A tyrosine sits among three phenylalanines on one helix of our target, a DUF3841 domain-containing protein from Paenibacillus. The binder is a nanobody, and both chains are numbered sequentially, without an antibody scheme. Nobody has measured binding here; every structure and outcome is a computed prediction.

Target sequence: MGIFWTRQKKEAWEYAKEIGYLEGNQKYIPSSHIEAYKWMMEQMEKKIPKYNGEYPIWLFLSKPQTQERFVILEIELDEDDVLLSDFYGFQFIINNCSLINENDEEYDEYLYAECDTMKEKLKRKSWDNIFDLNRKQLSLQGTTGRVELSKVIKVYEIEK

Starting nanobody: EVQLLESGGGLVQAGDSLRLSCAASGRTFSIFGMGWFRQAPGKEREFVAAIFGHLELTYYADSVKGRFTISRDNAKNTVYLQMNSLKPEDTAIYYCAALGPDNFESPDSPSAYDYWGQGTQVTVSS

Backbone model:
């Protein structure tokens, strides 16, 4: 079991209280992010045994700042239900960029790949690196599927 | 090309609050992050706050932590700096800046930012 935090729009939280659980909703996902989010969902399907294909709930590993129009939910989850990844690495994935840098052994293979299909394959393989927590990373994020309201242990809002 | 337009500056008294806005326009792109810097007369430009990534991680200079709050409205492509408990030493030109897609340097470094606004003056009198 671990403690995580998620920032949710107030209307999403009100709806979650009405239906009894919190889960991601495509309507809140910017169109520029949707393909990267779908890629992350594929990884969650492979790596989270109880995941059922929901849009992700994104998790902070420390309490983020409270903002107007949002609530912060402190939640307790089984760590097996959480997929951790490199936050900065995921920003490359959002922009459809490879994570192969100039110092990696596969850099020349990527640059001089014989066809676009091979270049795409190498790029996508490099995205797996965001899950290697032994690699250098600057910040961690988590993803999970549906969160039952019984898992929410505290709610933070801007009060005045 | 990306254009950044700051607004909301002005003259206030110590202890007052002020809210700066920065609207990004131009080419469509996923904004990785935006930050605020400030420059007082005769001083170097210094970092104030940044917000970046899809989770909107925030980072603050120690001198403003607890008093200033950065936030973002993705629908308006706009970043805000709420400045509370203003002090005379907060007097400066405040610049909005935006990170490029390929620059993951520390968000507190001006060299990490590819795009800059023209600035808005904030003056805090005693």
């Amino acid at each position: 079991m671990g403690i995580f935090w998620t920032r949710q729009k107030k209307e999403a939280w009100e709806y979650a209280k009405e239906i009894g659980y919190l889960e991601g909703n495509q309507k809140y996902i910017p169109s520029s992010h949707i393909e990267a989010y779908k890629w992350m969902m594929e990884q969650m399907e492979k790596k989270i045994p109880k995941y059922n294909g929901e849009y992700p709930i994104w998790l902070f590993l420390s309490k983020p700042q409270t903002q107007e129009r949002f609530v912060i939910l402190e939640i307790e989850l089984d760590e097996d239900d959480v997929l951790l990844s490199d936050f900065y690495g995921f920003q490359f994935i959002i922009n459809n960029c490879s994570l192969i840098n100039e110092n990696d052994e596969e850099y020349d293979e990527y640059l001089y790949a014989e066809c676009d299909t091979m270049k795409e394959k190498l790029k996508r393989k490099s995205w797996d690196n965001i899950f290697d927590l032994n690699r250098k990373q600057l910040s961690l994020q988590g993803t999970t599927g549906r969160v039952e309201l019984s898992k929410v242990i505290k709610v933070y809002e801007i009060e005045k | 090309e990306v254009q950044l337009l700051e607004s909301g500056g002005g003259l206030v008294q110590a202890g007052d609050s002020l809210r700066l806005s920065c609207a990004a326009s131009g080419r469509t792109f996923s904004i990785f992050g935006m930050g605020w810097f400030r420059q007082a007369p005769g001083k170097e430009r210094e970092f104030v706050a940044a917000i970046f990534g899809h989770l909107e991680l925030t980072y603050y200079a120690d001198s403003v932590k607890g008093r200033f709050t950065i936030s973002r409205d993705n629908a308006k492509n706009t970043v805000y700096l709420q400045m509370n408990s203003l002090k005379p030493e907060d007097t400066a030109i405040y610049y909005c800046a935006a990170l490029g897609p390929d620059n993951f340097e520390s968000p507190d470094s001006p060299s990490a930012y590819d795009y800059w606004g023209q600035g808005t003056q904030v003056t805090v009198s005693s």

Each round mutates the baseline, meaning the best design so far. Mutations always belong to the binder.

The first round makes F104R in CDR3, and the predicted outcome for target engagement is an improvement. The starting nanobody cannot be placed reliably on the target, so there are no old contacts to compare. Arg104 only grazes target Phe92, too little to explain the gain. The mutation enters the baseline.

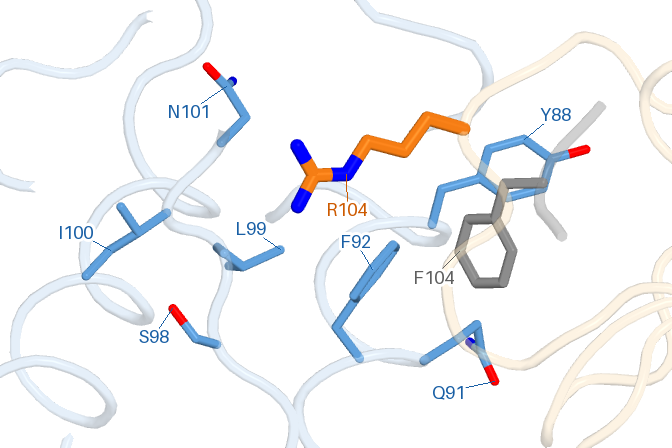
F104R is shown with the old side chain gray, the new one orange, and target residues including Tyr88, Gln91 and Phe92 blue. Each close-up shows one of several predicted models, with close polar atoms joined by dashes; the description keeps to bonds found in a majority of the models.

Next, L99K+P101M+D102S modifies CDR3, and predicted affinity rises. Where Pro101 merely brushes target Phe92 and Asn95, Met101 packs against both and against Gln91. Ser102 gives up the aspartate's contact with Phe92, while position 99 has no consistent partner before or after. Flexible, nonpolar methionine plausibly suits an aromatic surface, but this round cannot apportion credit. All three mutations are kept.

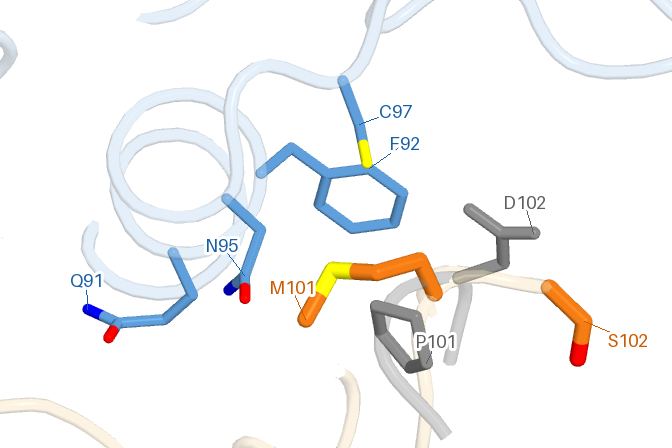
P101M+D102S is shown with target Gln91, Phe92, Asn95 and Cys97.

The binder is then changed by T58I in CDR2, and modelled binding is enhanced. Thr58 hardly reaches target Gln65, whereas Ile58 forms a backbone hydrogen bond with it and rests against Gln67. Binder Met101 and Asn103 gain backbone hydrogen bonds with target Tyr88, binder Arg104 moves from Phe92 to that tyrosine, and binder Phe52 leaves it. The benefit may therefore be spread across the interface. Ile58 stays.

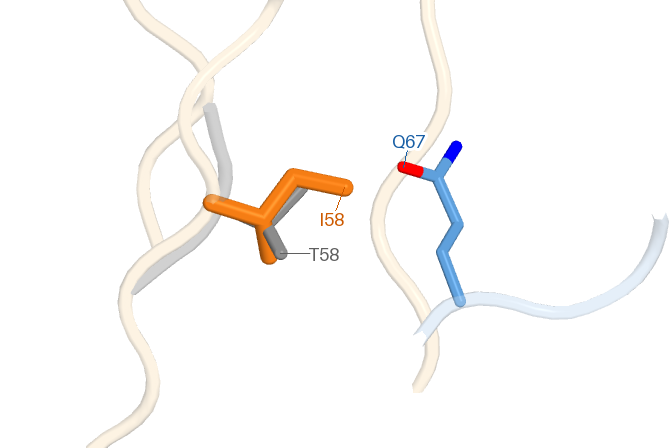
T58I is shown beside target Gln67, with the old binder laid onto the new pose.

The outcome of F29Y in CDR1 is a predicted improvement. Either residue makes a backbone hydrogen bond with target Asn95. Around target Tyr88, binder Lys99 gains packing while Met101 and Asn103 lose their hydrogen bonds. These contacts reveal no clear role for the added hydroxyl. Tyr29 joins the baseline.

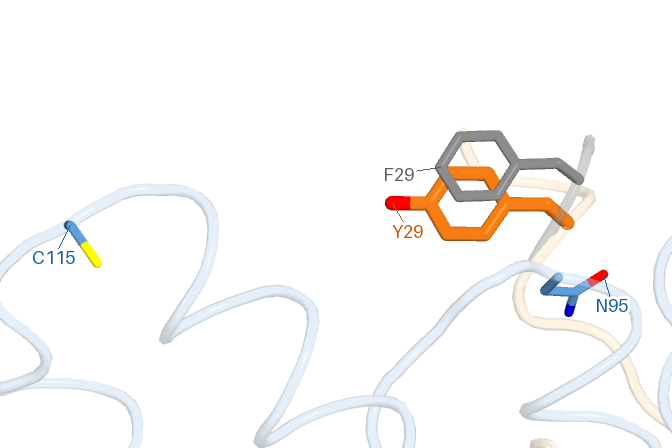
F29Y is shown with target Asn95 and Cys115.

With E56Q in CDR2, expected affinity falls sharply. Glu56 has a backbone hydrogen bond with target Arg7, but Gln56 only skims Arg7 and Gln67. The pose shifts, separating binder Tyr29 from target Asn95 and binder Phe52 from target Phe87. A negative charge near the arginine may help position the loop, so the similar shape of glutamine would not suffice. Glu56 remains.

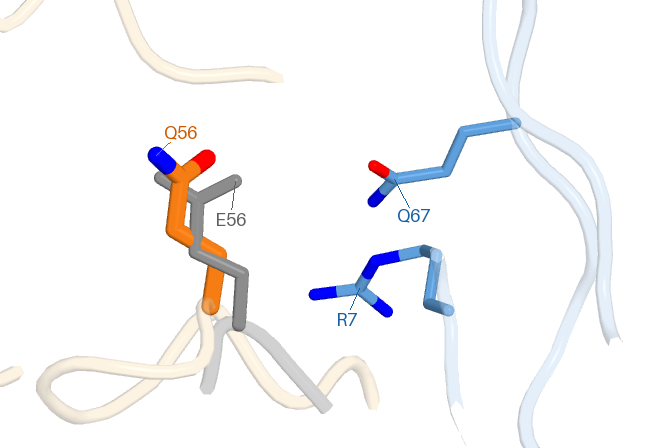
E56Q is shown with target Arg7 and Gln67.

The same position is changed by E56W, and what follows is impaired binding in the prediction. Trp56 preserves the backbone bond with target Arg7 and adds packing against target Pro30, although binder Phe52 again leaves Phe87. Both replacements remove the negative charge, which supports an electrostatic role for glutamate. The baseline stands.

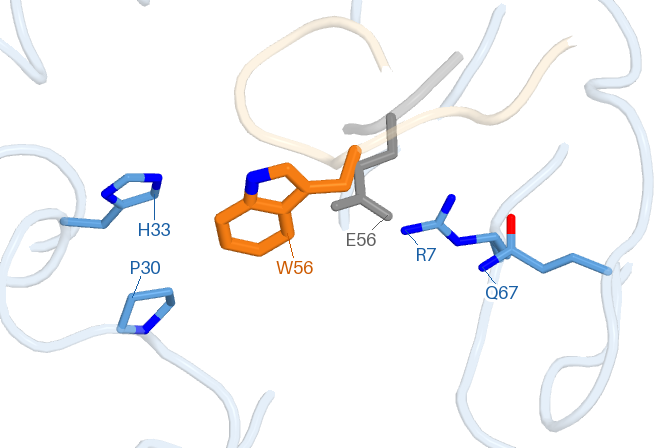
E56W is shown with target Arg7, Pro30, His33 and Gln67.

For M101R in CDR3, the computed outcome is a loss. Methionine lies against target Gln91 and Phe92; arginine makes only glancing contact with Tyr88. The nanobody shifts and picks up other contacts, but its Arg104 loses a salt bridge that the baseline by now makes with target Asp86. A charged tip probably suits methionine's patch poorly, and the mutation is dropped.

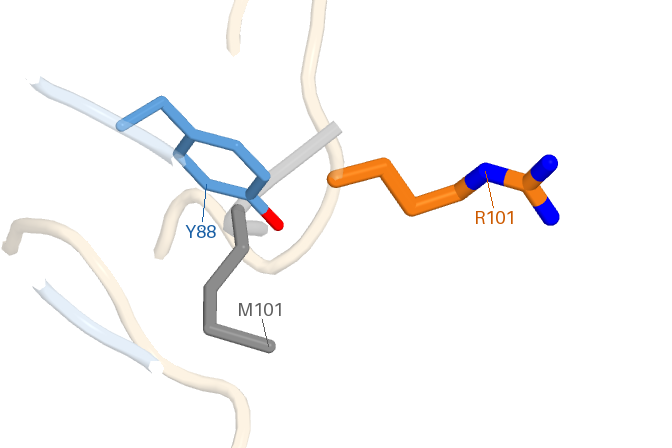
M101R is shown near target Tyr88, with the old binder laid onto the new pose.

Through F32Y in CDR1, predicted affinity falls steeply. Phe32 nestles against target Phe87, Tyr88 and Gln91. Tyr32 loses Phe87, and binder Tyr29 loses its bond with target Asn95. The hydroxyl may be hard to accommodate among these rings, so Phe32 stays. Notice that the same substitution helps at position 29: its value depends on the surroundings.

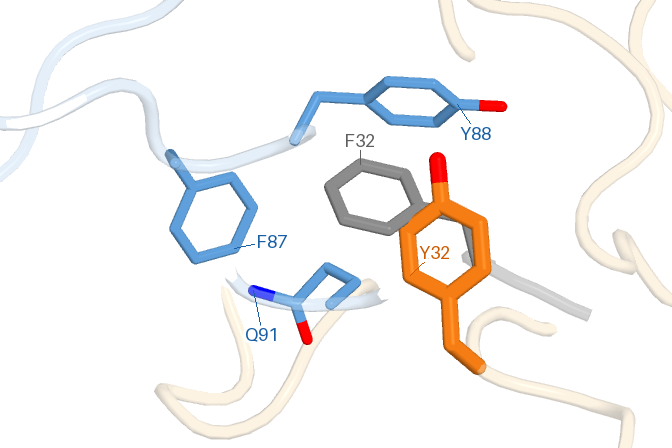
F32Y is shown with target Phe87, Tyr88 and Gln91.

The binder is changed by I58Y in CDR2, with essentially no net effect on modelled binding. Ile58 packs against target Gln67, and tyrosine extends that contact to Arg7, Thr66 and Phe70. Binder Tyr60 and Ile70 also gain hydrogen bonds with Gln67. The cost of stripping water from polar groups may offset the additions. The baseline keeps Ile58.

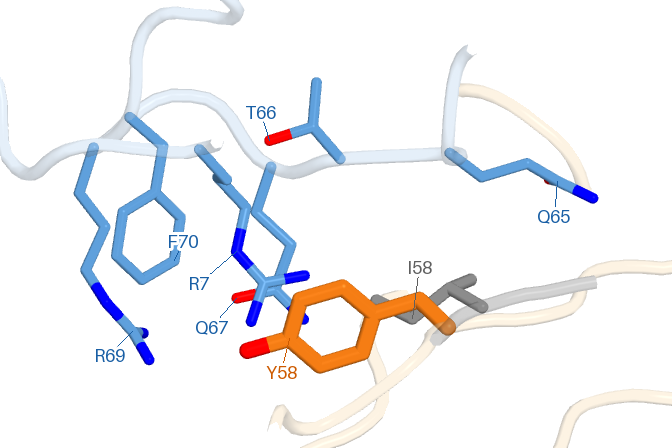
I58Y is shown with target residues including Arg7, Thr66, Gln67 and Phe70.

The outcome of R104W in CDR3 is a large loss of predicted engagement. Arg104 pairs with target Asp86 and leans on Tyr88 and Gln137, despite the nearby positive charge of target Arg135. Tryptophan retains only Tyr88, and the pose moves. An aromatic ring apparently cannot make up for the salt bridge, and it is rejected.

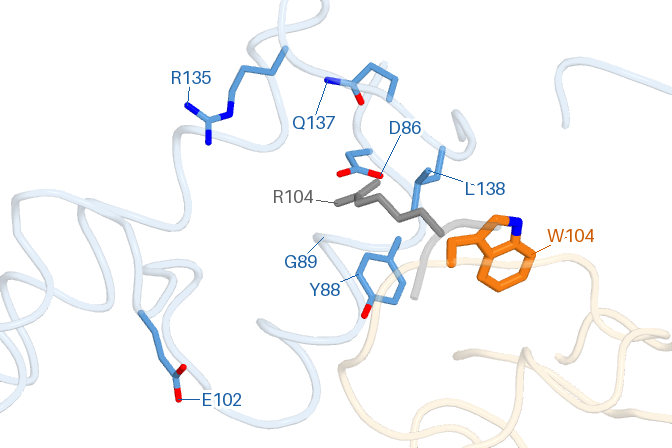
R104W is shown with target residues including Asp86, Tyr88, Arg135 and Gln137.

When R104S modifies that position, expected affinity also falls a long way. Serine keeps contact with target Tyr88 but not Asp86 or Gln137, and binder Tyr29 and Lys99 lose their contacts too. With both a bulky and a small neutral residue failing, arginine's charge and reach look important. Arg104 is retained.

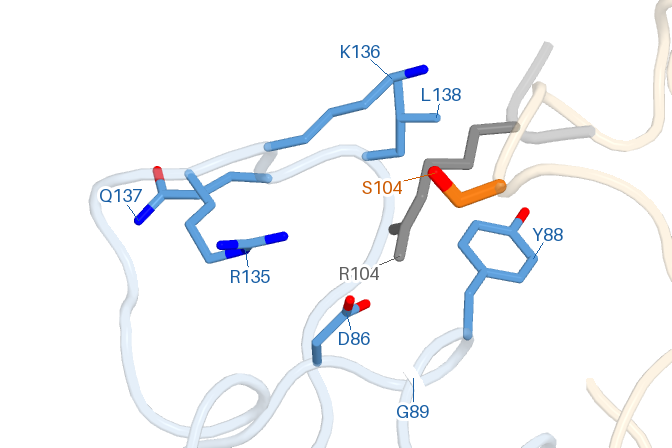
R104S is shown with target residues including Asp86, Tyr88, Arg135 and Gln137.

CDR3 is changed by M101S, and severe impairment of predicted binding follows. Methionine's packing against target Gln91 and Phe92 dwindles to a faint touch on Phe92. As the pose shifts, binder Phe32 leaves target Phe87 and binder Arg104 stops packing against target Tyr88. Serine seems too short and polar for this surface, and it is discarded.

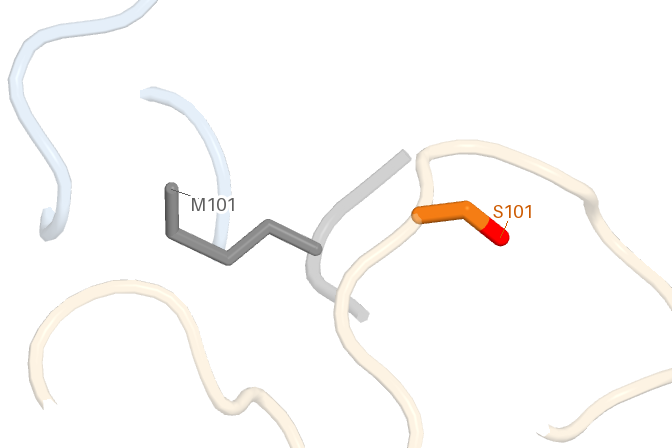
M101S is shown with the old binder laid onto the new pose and no target residue close enough to draw.

For M101F, the modelled outcome is a loss of engagement. Phenylalanine meets target Gln91 and Phe92 as methionine does, but binder Phe52 parts from target Phe87. The local contacts do not explain the result; perhaps a rigid ring fits less comfortably than a flexible chain. Met101 stays.

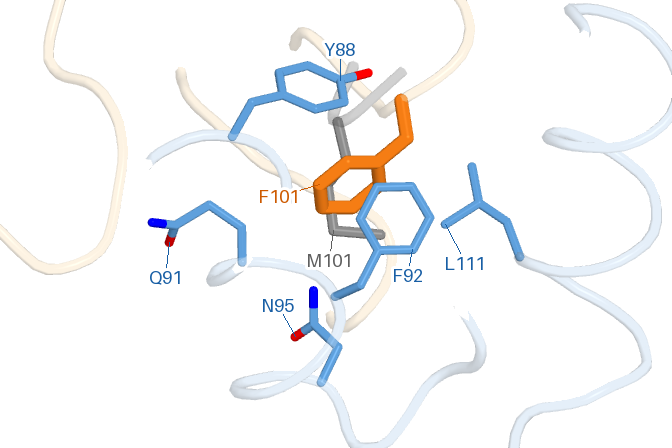
M101F is shown with target residues including Tyr88, Gln91 and Phe92.

With L57Y in CDR2, computed affinity falls. Leu57 sits against target Phe60. Tyrosine keeps that contact, reaches Phe87 and hydrogen-bonds to the backbone of target Leu140, while binder Phe52 loses Phe87. The larger ring may crowd its neighbours, though the contacts alone would suggest a gain. Leu57 is kept.

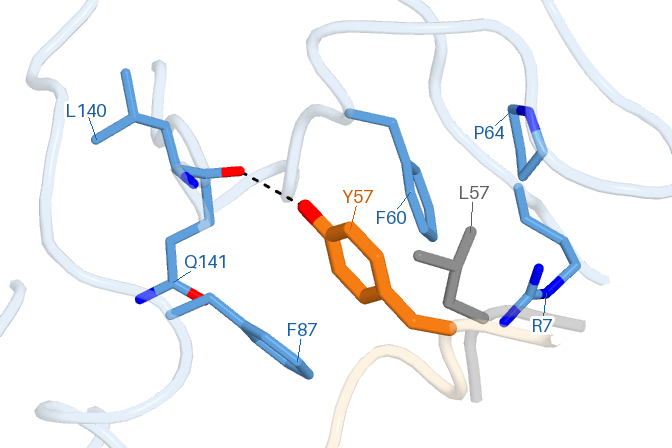
L57Y is shown with target residues including Phe60, Phe87 and Leu140.

The binder is changed by N103V in CDR3, and predicted binding is greatly impaired. Neither residue does more than brush target Tyr88. Binder Met101 and Ser102 gain backbone bonds with that tyrosine, but binder Lys99 leaves it and Phe52 leaves target Phe87. Asparagine may support a loop shape that branched valine disfavors. The baseline is unchanged.

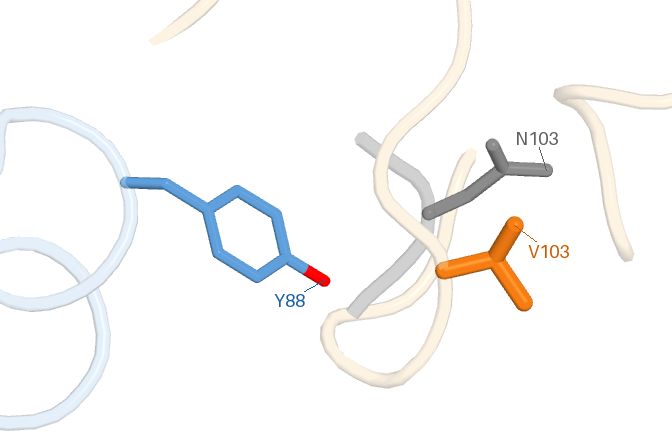
N103V is shown beside target Tyr88.

The outcome of M101N is a large predicted loss. Asparagine holds target Phe92 but lets go of Gln91, and binder Phe32 trades target Phe87 and Tyr88 for Phe92. Together with the other replacements here, this suggests that methionine's length, flexibility and nonpolar character work in combination. Met101 remains.

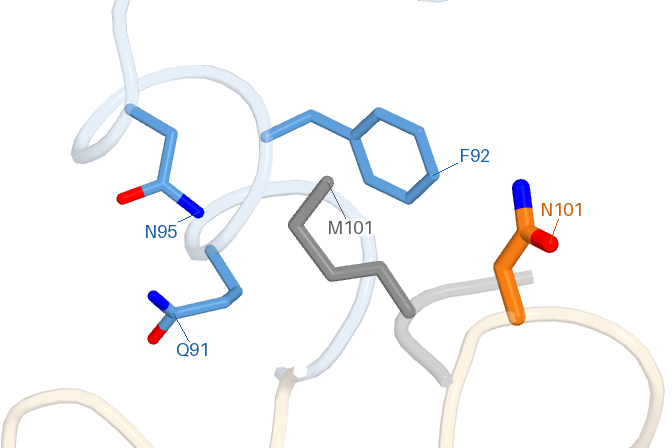
M101N is shown with target Gln91, Phe92 and Asn95.

Through F52L in CDR2, predicted affinity rises. Phe52 packs against target Phe87, whereas leucine only lightly touches Phe87 and Tyr88. Less contact does not itself explain a gain, although a smaller side chain might let its neighbours settle. The result also cautions against blaming earlier losses on the separation of Phe52 from Phe87. Leu52 is adopted.

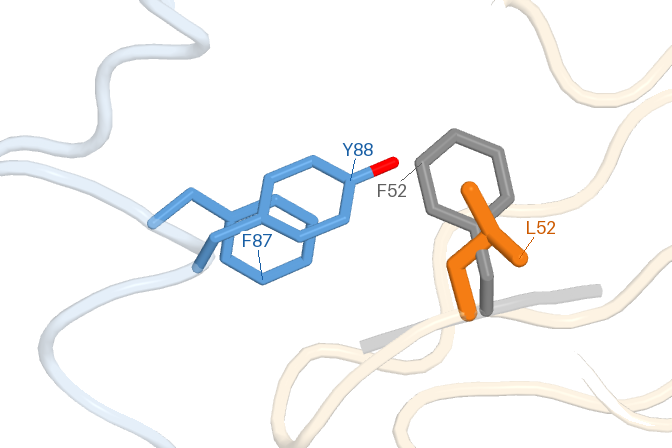
F52L is shown with target Phe87 and Tyr88.

The best design overall carries F29Y+F52L+T58I+L99K+P101M+D102S+F104R. It is predicted to bind far better than the start, with a confidently modelled interface.

Final nanobody: EVQLLESGGGLVQAGDSLRLSCAASGRTYSIFGMGWFRQAPGKEREFVAAILGHLELIYYADSVKGRFTISRDNAKNTVYLQMNSLKPEDTAIYYCAAKGMSNRESPDSPSAYDYWGQGTQVTVSS

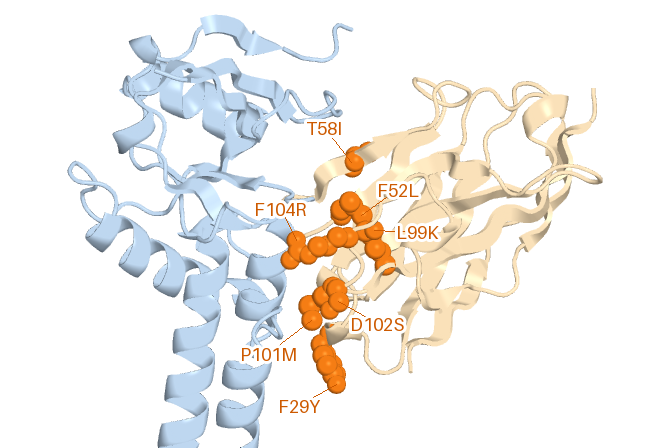
The final complex shows the target in pale blue and the binder in pale orange, with side chains that differ from the start as orange spheres.

The predictions favor a binder that covers the target's aromatic helix with well-fitted side chains: phenylalanine at 32 against Phe87, Tyr88 and Gln91, methionine at 101 against Gln91 and Phe92, and arginine at 104 reaching past Tyr88 to Asp86. Binder Lys99 also rests on Tyr88, and tyrosine is preferred at 29, beside target Asn95.

In CDR2, they favor glutamate at 56 near target Arg7 and medium-sized aliphatic residues at 52, 57 and 58. Binder His54 hydrogen-bonds to target Tyr37 and Gln141 amid aromatic rings, binder Leu55 lies against target Trp58, Phe60 and Phe87, and framework Tyr60 meets target Gln65, though alternatives to these are untested.

The changes they disfavor in the binder are removing the charge at 56 or 104, adding a hydroxyl at 32, putting tyrosine at 57 or valine at 103, and exchanging Met101 for a polar, charged or aromatic residue.